Side-chain edits in a helical minibinder against HisH

A catalytic histidine sits among the loops that form much of the site studied here, on HisH, the glutaminase subunit of imidazole glycerol phosphate synthase. The target came from Alphaproteobacteria, and the binder was a helical protein of 67 residues. All structures and binding effects were computed estimates, which only experiment could confirm.

Target sequence: MKIALIDYGSGNLQSAYKALELAGSYKKSKIFLTSKSKDLLKIDKIVLPGVGTFADCMKGLKSLPGMIDTLNEIVLQKKKPFLGICVGMQLLASEGKEKGNHKGLGWIAGKVIKIKKNKKKKVPHMGWNTVKVISKHPILKKKKFESYFVHSYNFICRDKKNILATCDYQQNITAIIGKENIIGTQFHPEKSQKVGLEILKNFICWTY

Starting binder: SAVEELRERKDTMDPQEWQAAMRAELGRLEDLAEDAETDEEAQRKIDELFEVLDEWVEVQLAREAAQ

Structure prediction before any mutation:
Amino acid sequence: MKIALIDYGSGNLQSAYKALELAGSYKKSKIFLTSKSKDLLKIDKIVLPGVGTFADCMKGLKSLPGMIDTLNEIVLQKKKPFLGICVGMQLLASEGKEKGNHKGLGWIAGKVIKIKKNKKKKVPHMGWNTVKVISKHPILKKKKFESYFVHSYNFICRDKKNILATCDYQQNITAIIGKENIIGTQFHPEKSQKVGLEILKNFICWTY
Amino acid sequence: SAVEELRERKDTMDPQEWQAAMRAELGRLEDLAEDAETDEEAQRKIDELFEVLDEWVEVQLAREAAQ
Repeated sequence: MKIALIDYGSGNLQSAYKALELAGSYKKSKIFLTSKSKDLLKIDKIVLPGVGTFADCMKGLKSLPGMIDTLNEIVLQKKKPFLGICVGMQLLASEGKEKGNHKGLGWIAGKVIKIKKNKKKKVPHMGWNTVKVISKHPILKKKKFESYFVHSYNFICRDKKNILATCDYQQNITAIIGKENIIGTQFHPEKSQKVGLEILKNFICWTY
Repeated sequence: SAVEELRERKDTMDPQEWQAAMRAELGRLEDLAEDAETDEEAQRKIDELFEVLDEWVEVQLAREAAQ
């Protein structure tokens, strides 16, 4: 099995690469770190990581010749399994409100808006927190687990059916989104130890 | 640094004590990021925090591969 990990200049790719490589090792899966859209034509699954701002990540992705068009073809038309991580999940939205208003990929209707600050809960939402699964999905074997979060913006889905899991931070945080072959996690499975590795293994094994 | 000292002791400390110490260092960096006065300062602390998380995962992956 061939899995593309998209390098569009977001940084912090090595831990995602190593975690995917381990998660796929017993299935003889190969992880391809690539910034070239042509490399996606021969792959089975796609992982889009992301750290930093929504705006910077969209700018990086747009700078890669043919990448967005190829992603649209492979993910939306050919239905290849897709995983977005942290900002990589947020880019799936219609728009993001970080550093202005920016159009996202538009694959899962919604908007990415700043987490509400209050006296008890600071921004960014940072640290281990409980993920509660609210909708069945083949990659989600446990109903409740701990994962590592570090983010200042929250994905507000237009259609609540796309919310697969939530996290409480004195407001409802969208922890996992899904639509057909597309999945996204707000937390970092590559940094969430055994639980995160299990999620990555389940994604690699997922037949859509 | 504390993370470098913990890295050097990964094979000689009790594994649960080592993990508790790594978790404590992570918490310290989280507090520093929360107390940051600017977005740029906060981001620098988050970058340090990612290095700690990535090193922690790397040690655990190496331990599992040795089994």

The binder initially met the target through two helices. Helix 2 lay against the target's K122, M126 and Y148, while helix 3 ran from V150 past K191 to K18 and L22, with the binder's D54 and E58 forming salt bridges to K191 and K18, respectively. Each round edited the best design so far, called the baseline. Edits always refer to the binder.

Round 1 introduced L49H/Q60F, and the predicted effect on binding was favorable. Both positions lay on helix 3. H49 retained the leucine's contact with the target's M126 and added a hydrogen bond to Y148, while the binder's L26 and E30 lost hold of that tyrosine. Q60 had only grazed the target's Q193, whereas F60 rested on Q193, K194 and L197, whose aliphatic portions plausibly suited an aromatic ring. The pair became the baseline.

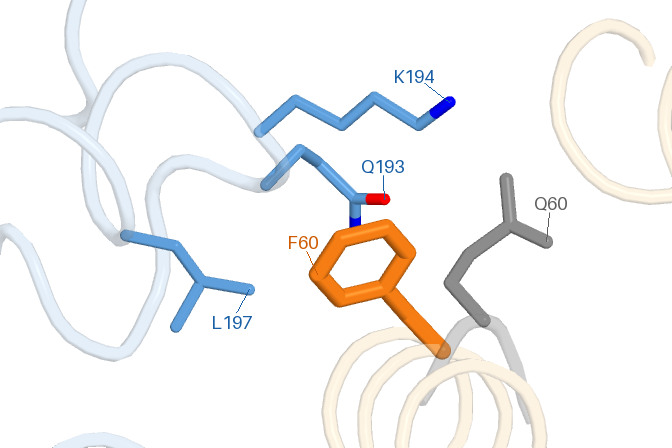
Q60F beside Q193, K194 and L197, with the old side chain in gray, the new one in orange and target residues in blue. The close-ups each come from a single predicted structure, whose polar contacts are dashed; the text counts only contacts that most of the models share.

With E30R/F50Y in round 2, predicted binding moved sharply upward. On helix 2, R30 lay against the target's M126, as the glutamate had. F50 had contacted M126 and V150, but Y50 packed against V51, V150, H188 and K191 and formed hydrogen bonds to H188 and the V150 backbone. The added hydroxyl offered an attractive explanation, since it could satisfy polar groups beside a hydrophobic patch, although its contribution was not separated from that of R30. Both edits were carried forward.

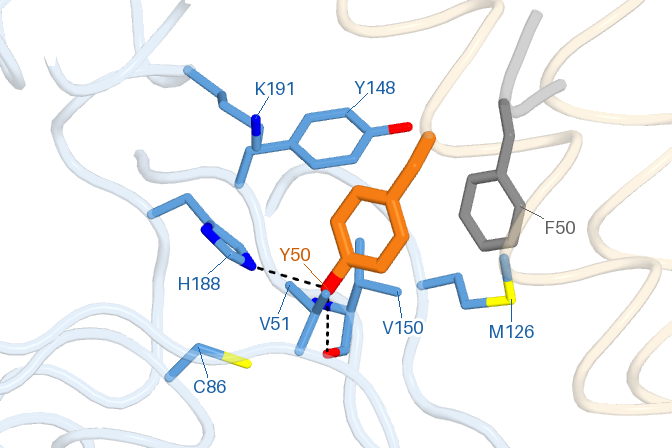
F50Y among the target's V51, V150, H188 and K191.

The E34M/I46L/L61E variant of round 3 looked like a large step backward in the prediction. No reliable bound arrangement emerged, so its contacts could not be read. In the baseline, the binder's E34 had touched K122, I46 had rested on P124 and M126, and L61 had covered K18, A19 and L197. A carboxylate on that last, largely nonpolar patch may have been costly, but any of the three edits could have contributed.

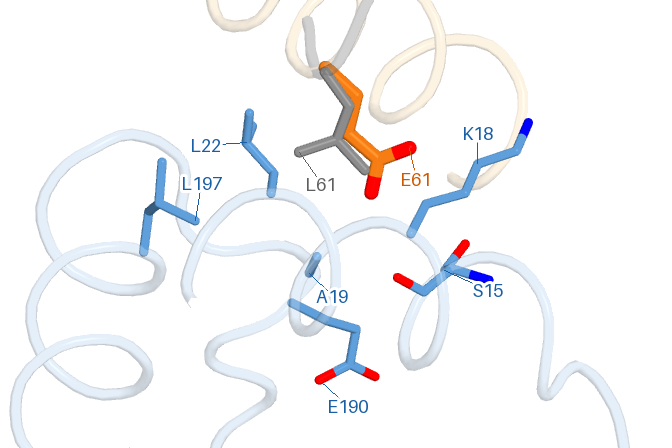
L61E near the target's K18, A19, L22 and L197.

In round 4, L26F/A33S/Q43M was computed to weaken the interface greatly. F26 remained at the fringe of the target's Y148, and M43 made firmer contact with G52 than the glutamine had. On helix 2, however, S33 gave up the alanine's packing against P124 and only brushed K122 and M126. The binder's Y50 and D54 each lost a hydrogen bond, suggesting that the whole binder had shifted.

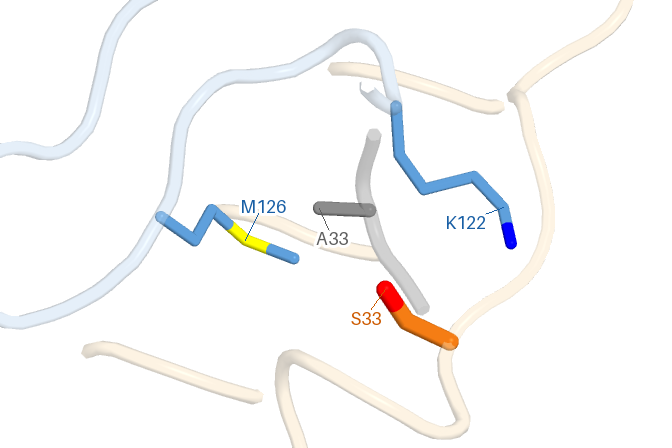
A33S near the target's K122 and M126, with the old binder superimposed on the new pose.

Round 5 tested R30K/E58D/L61Q, which probably left predicted affinity about unchanged. K30 preserved the contact with the target's M126. The shorter D58 lost the salt bridge to K18, and Q61 exchanged the leucine's contacts for packing on L22 and a hydrogen bond to the S15 backbone. This end of helix 3 apparently tolerated a neutral polar residue, but the edits were not retained.

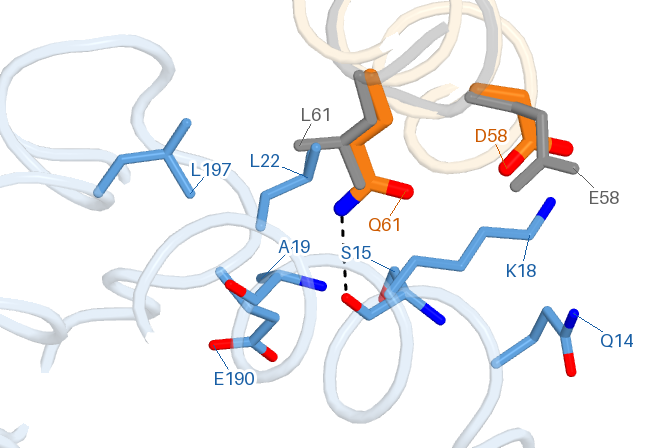
L61Q and E58D beside the target's S15, K18 and L22.

Compared with the baseline, Y50V/L61F in round 6 was predicted to bind far worse. Valine barely reached the target's Y148, V150 and K191, and could make neither of the tyrosine's hydrogen bonds. F61 still covered K18 and A19, trading L197 for S15. The space vacated at position 50 was the likelier cause, though the edits were not tested apart.

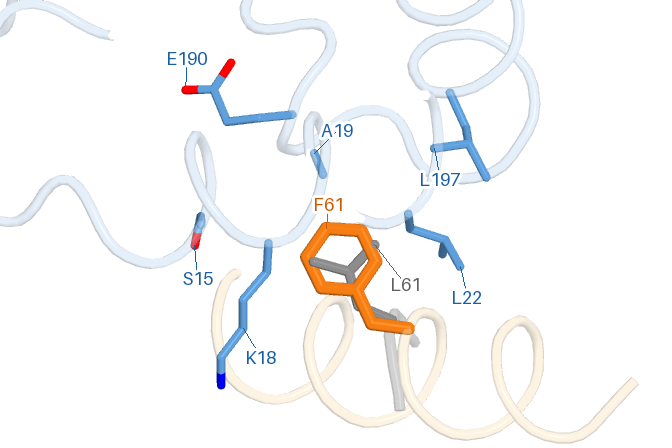
L61F against the target's S15, K18 and A19.

For I46S/V57A in round 7, the computed effect was strongly unfavorable. Both edits trimmed nonpolar side chains on helix 3. A57 still touched the target's K191, but S46 scarcely met P124 and M126, where the isoleucine had packed. The binder's Y50 also lost both hydrogen bonds, which suggested that nearby bulk helped hold the tyrosine in position.

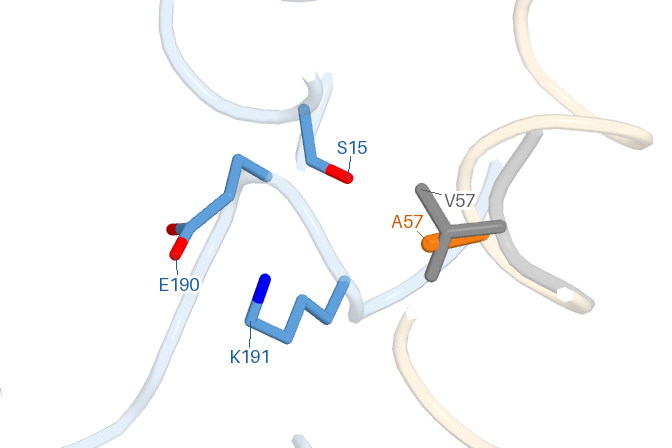
V57A near the target's S15, E190 and K191.

Round 8 brought Q43W/A65E, and predicted binding moved in neither direction. W43 spread over the target's G52 and T53, where the glutamine had made only glancing contact. E65 settled against L22, which the alanine had skimmed, and formed a salt bridge with K18, but the binder's E58 lost its own bridge to that lysine. One ion pair had seemingly replaced another, and the baseline stood.

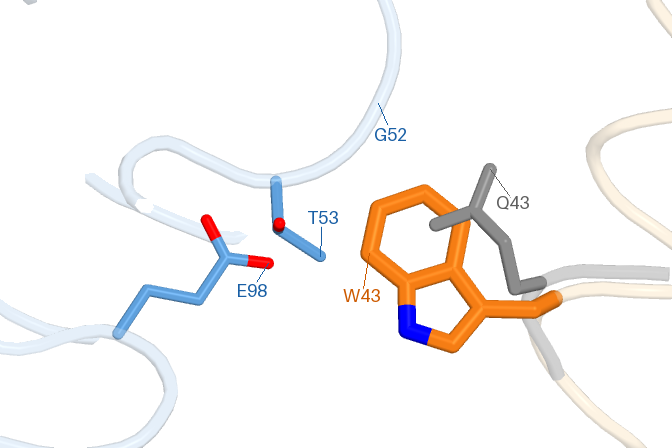
Q43W beside the target's G52 and T53.

In round 9, R30K/I46M appeared in the prediction to be a step backward. K30 again lay on the target's M126, and M46 added V150 to the isoleucine's contacts with P124 and M126. Farther along helix 3, the binder's L61 lost L197 and E64 lost K194. Because R30K had been tolerated in round 5, suspicion fell on the flexible methionine, although the different accompanying edits left this uncertain.

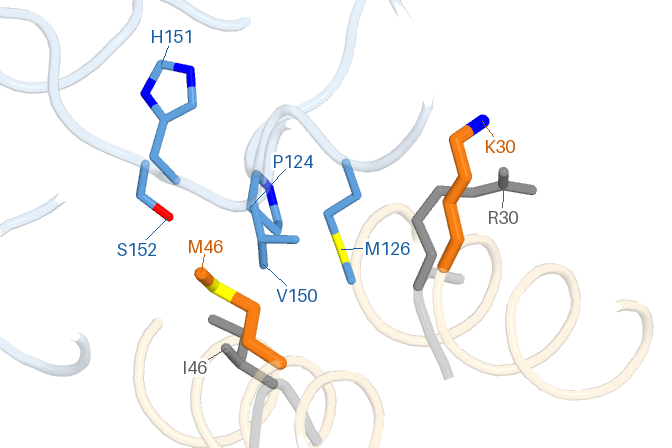
I46M and R30K near the target's P124, M126 and V150.

The calculation for round 10 indicated that L53D/E64D severely weakened the interface, and it yielded no dependable pose. In the baseline, L53 had packed against the target's Y148 and K191 from the middle of helix 3, and E64 had touched K194 near the helix end. Burying a short, charged aspartate in place of the leucine seemed the more probable difficulty.

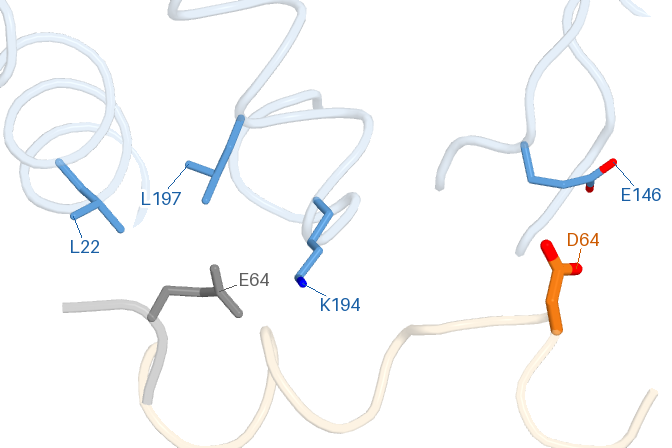
E64D near the target's K194 and L197, with the variant superimposed on the earlier design's pose.

L26A/E40Q, in round 11, probably lowered predicted affinity by a wide margin. Position 26 was marginal to the target's Y148 as either leucine or alanine, and position 40 had no stable target contact in either form. The binder's E58 lost its salt bridge, but that had also happened without penalty in round 8. The contacts did not explain this result.

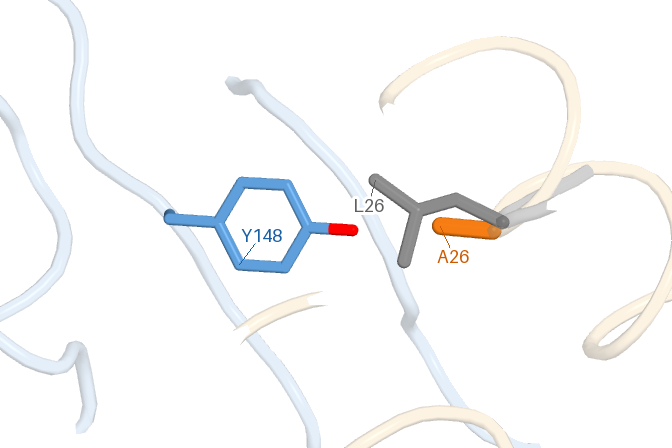
L26A near the target's Y148.

Relative to the baseline, E34P/L53V in round 12 was expected to bind much less well. V53 kept the leucine's contacts with the target's Y148 and K191, while P34 no longer met K122. The binder's A33 also left P124, and I46 left M126. Proline lacks the amide hydrogen needed within a helix, and valine favors helices less than leucine, so a distorted backbone was a reasonable inference.

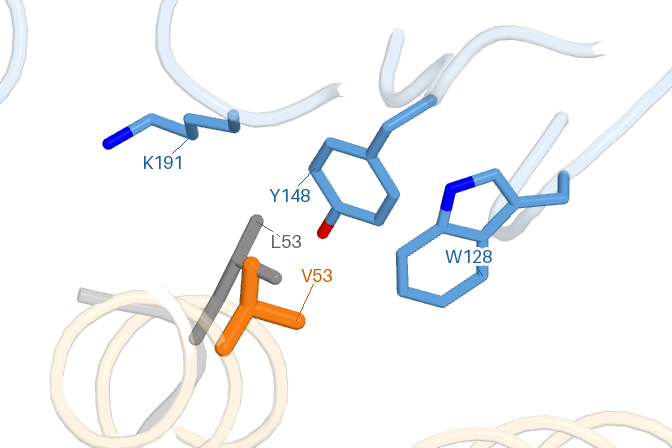
L53V beside the target's W128, Y148 and K191.

Round 13 made the edits A33Y/E64K, whose predicted effect was markedly unfavorable. Y33 touched more of the target than the alanine had, covering K122, P124 and M126 and bonding to K122 through the backbone. Yet the binder's E34 and I46 lost contacts with that same loop, as though the ring had wedged the partners apart. K64 left the target's K194, possibly through charge repulsion, and only skirted L22 and L197.

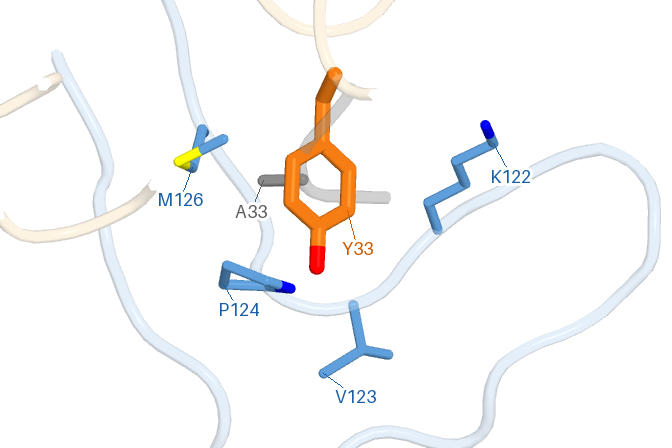
A33Y against the target's K122, P124 and M126, with the old binder superimposed on the new pose.

With R30N/E34A in round 14, computed binding went steeply downward. N30 stayed on the target's M126 and gained hydrogen bonds to its backbone and to Y148, while A34 nearly lost touch with K122. The binder's A33 came off P124, I46 came off M126, and Y50 lost its bond to the V150 backbone. The shorter side chains may have reseated helix 2 at the expense of these contacts.

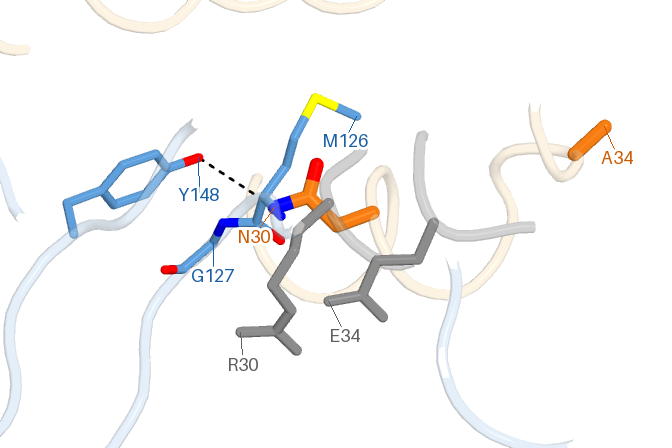
R30N and E34A, with the target's M126, G127 and Y148 drawn and the old binder superimposed on the new pose.

The H49V/Y50I variant of round 15 looked like a major setback in the calculation. V49 still touched the target's M126 but could not hydrogen-bond to Y148, and I50 retained only V150 among the tyrosine's partners. As in round 6, a branched aliphatic residue appeared unable to replace the reach and polarity of the tyrosine.

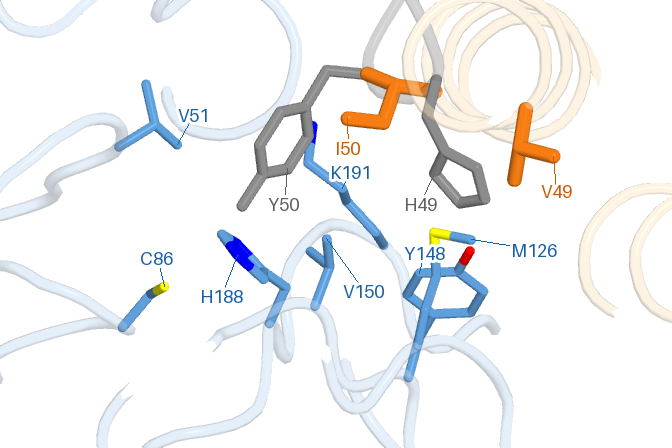
Y50I and H49V near the target's M126, Y148, V150 and H188.

In round 16, E17D/E34Q/E55L was predicted to strengthen the interface. Positions 17 and 55 made no lasting contact with the target before or after. E34 had touched only K122, whereas Q34 also packed against V123 and formed a hydrogen bond to the P124 backbone. An amide can donate to a backbone carbonyl where a carboxylate cannot, making Q34 the most plausible contributor, although it was not isolated. All three edits were kept.

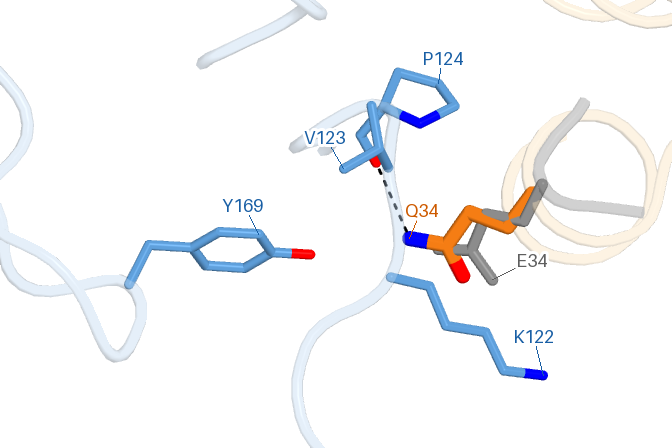
E34Q beside the target's K122, V123 and P124.

This variant, carrying E17D/E30R/E34Q/L49H/F50Y/E55L/Q60F, was the best overall. It was predicted to bind far better than the starting design, and its interface was modelled with confidence.

Final binder: SAVEELRERKDTMDPQDWQAAMRAELGRLRDLAQDAETDEEAQRKIDEHYEVLDLWVEVFLAREAAQ

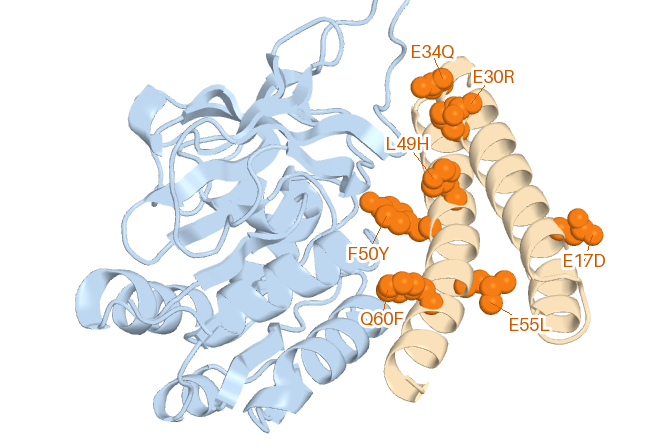
The final complex, with the target in pale blue, the binder in pale orange and side chains differing from the start as orange spheres.

Although every round combined edits, the predictions together favored a helix 3 anchored by tyrosine at position 50, reaching the target's V51, V150 and K191 and hydrogen-bonding to H188. Around it they favored isoleucine at 46 on P124 and M126, histidine at 49 bonded to Y148, leucine at 53 and valine at 57 against K191, and phenylalanine at 60 over Q193, K194 and L197. The binder's D54, never edited, supplied polar links to N12, S15 and K191. On helix 2, the preferred residues were a long basic side chain at 30 over the target's M126, a small alanine at 33 against P124, and glutamine at 34 to engage the loop backbone.

The predictions were more permissive at positions 43, 58 and 65, and tolerated glutamine at 61. They disfavored variants that shrank the nonpolar or aromatic residues at 46, 50 or 53, placed a carboxylate at 53 or 61, put serine or a bulky ring at 33, or introduced proline into helix 2. New contacts generally brought no predicted benefit when they came at the cost of packing on the target's P124 and M126 or of the hydrogen bonds made by the binder's Y50.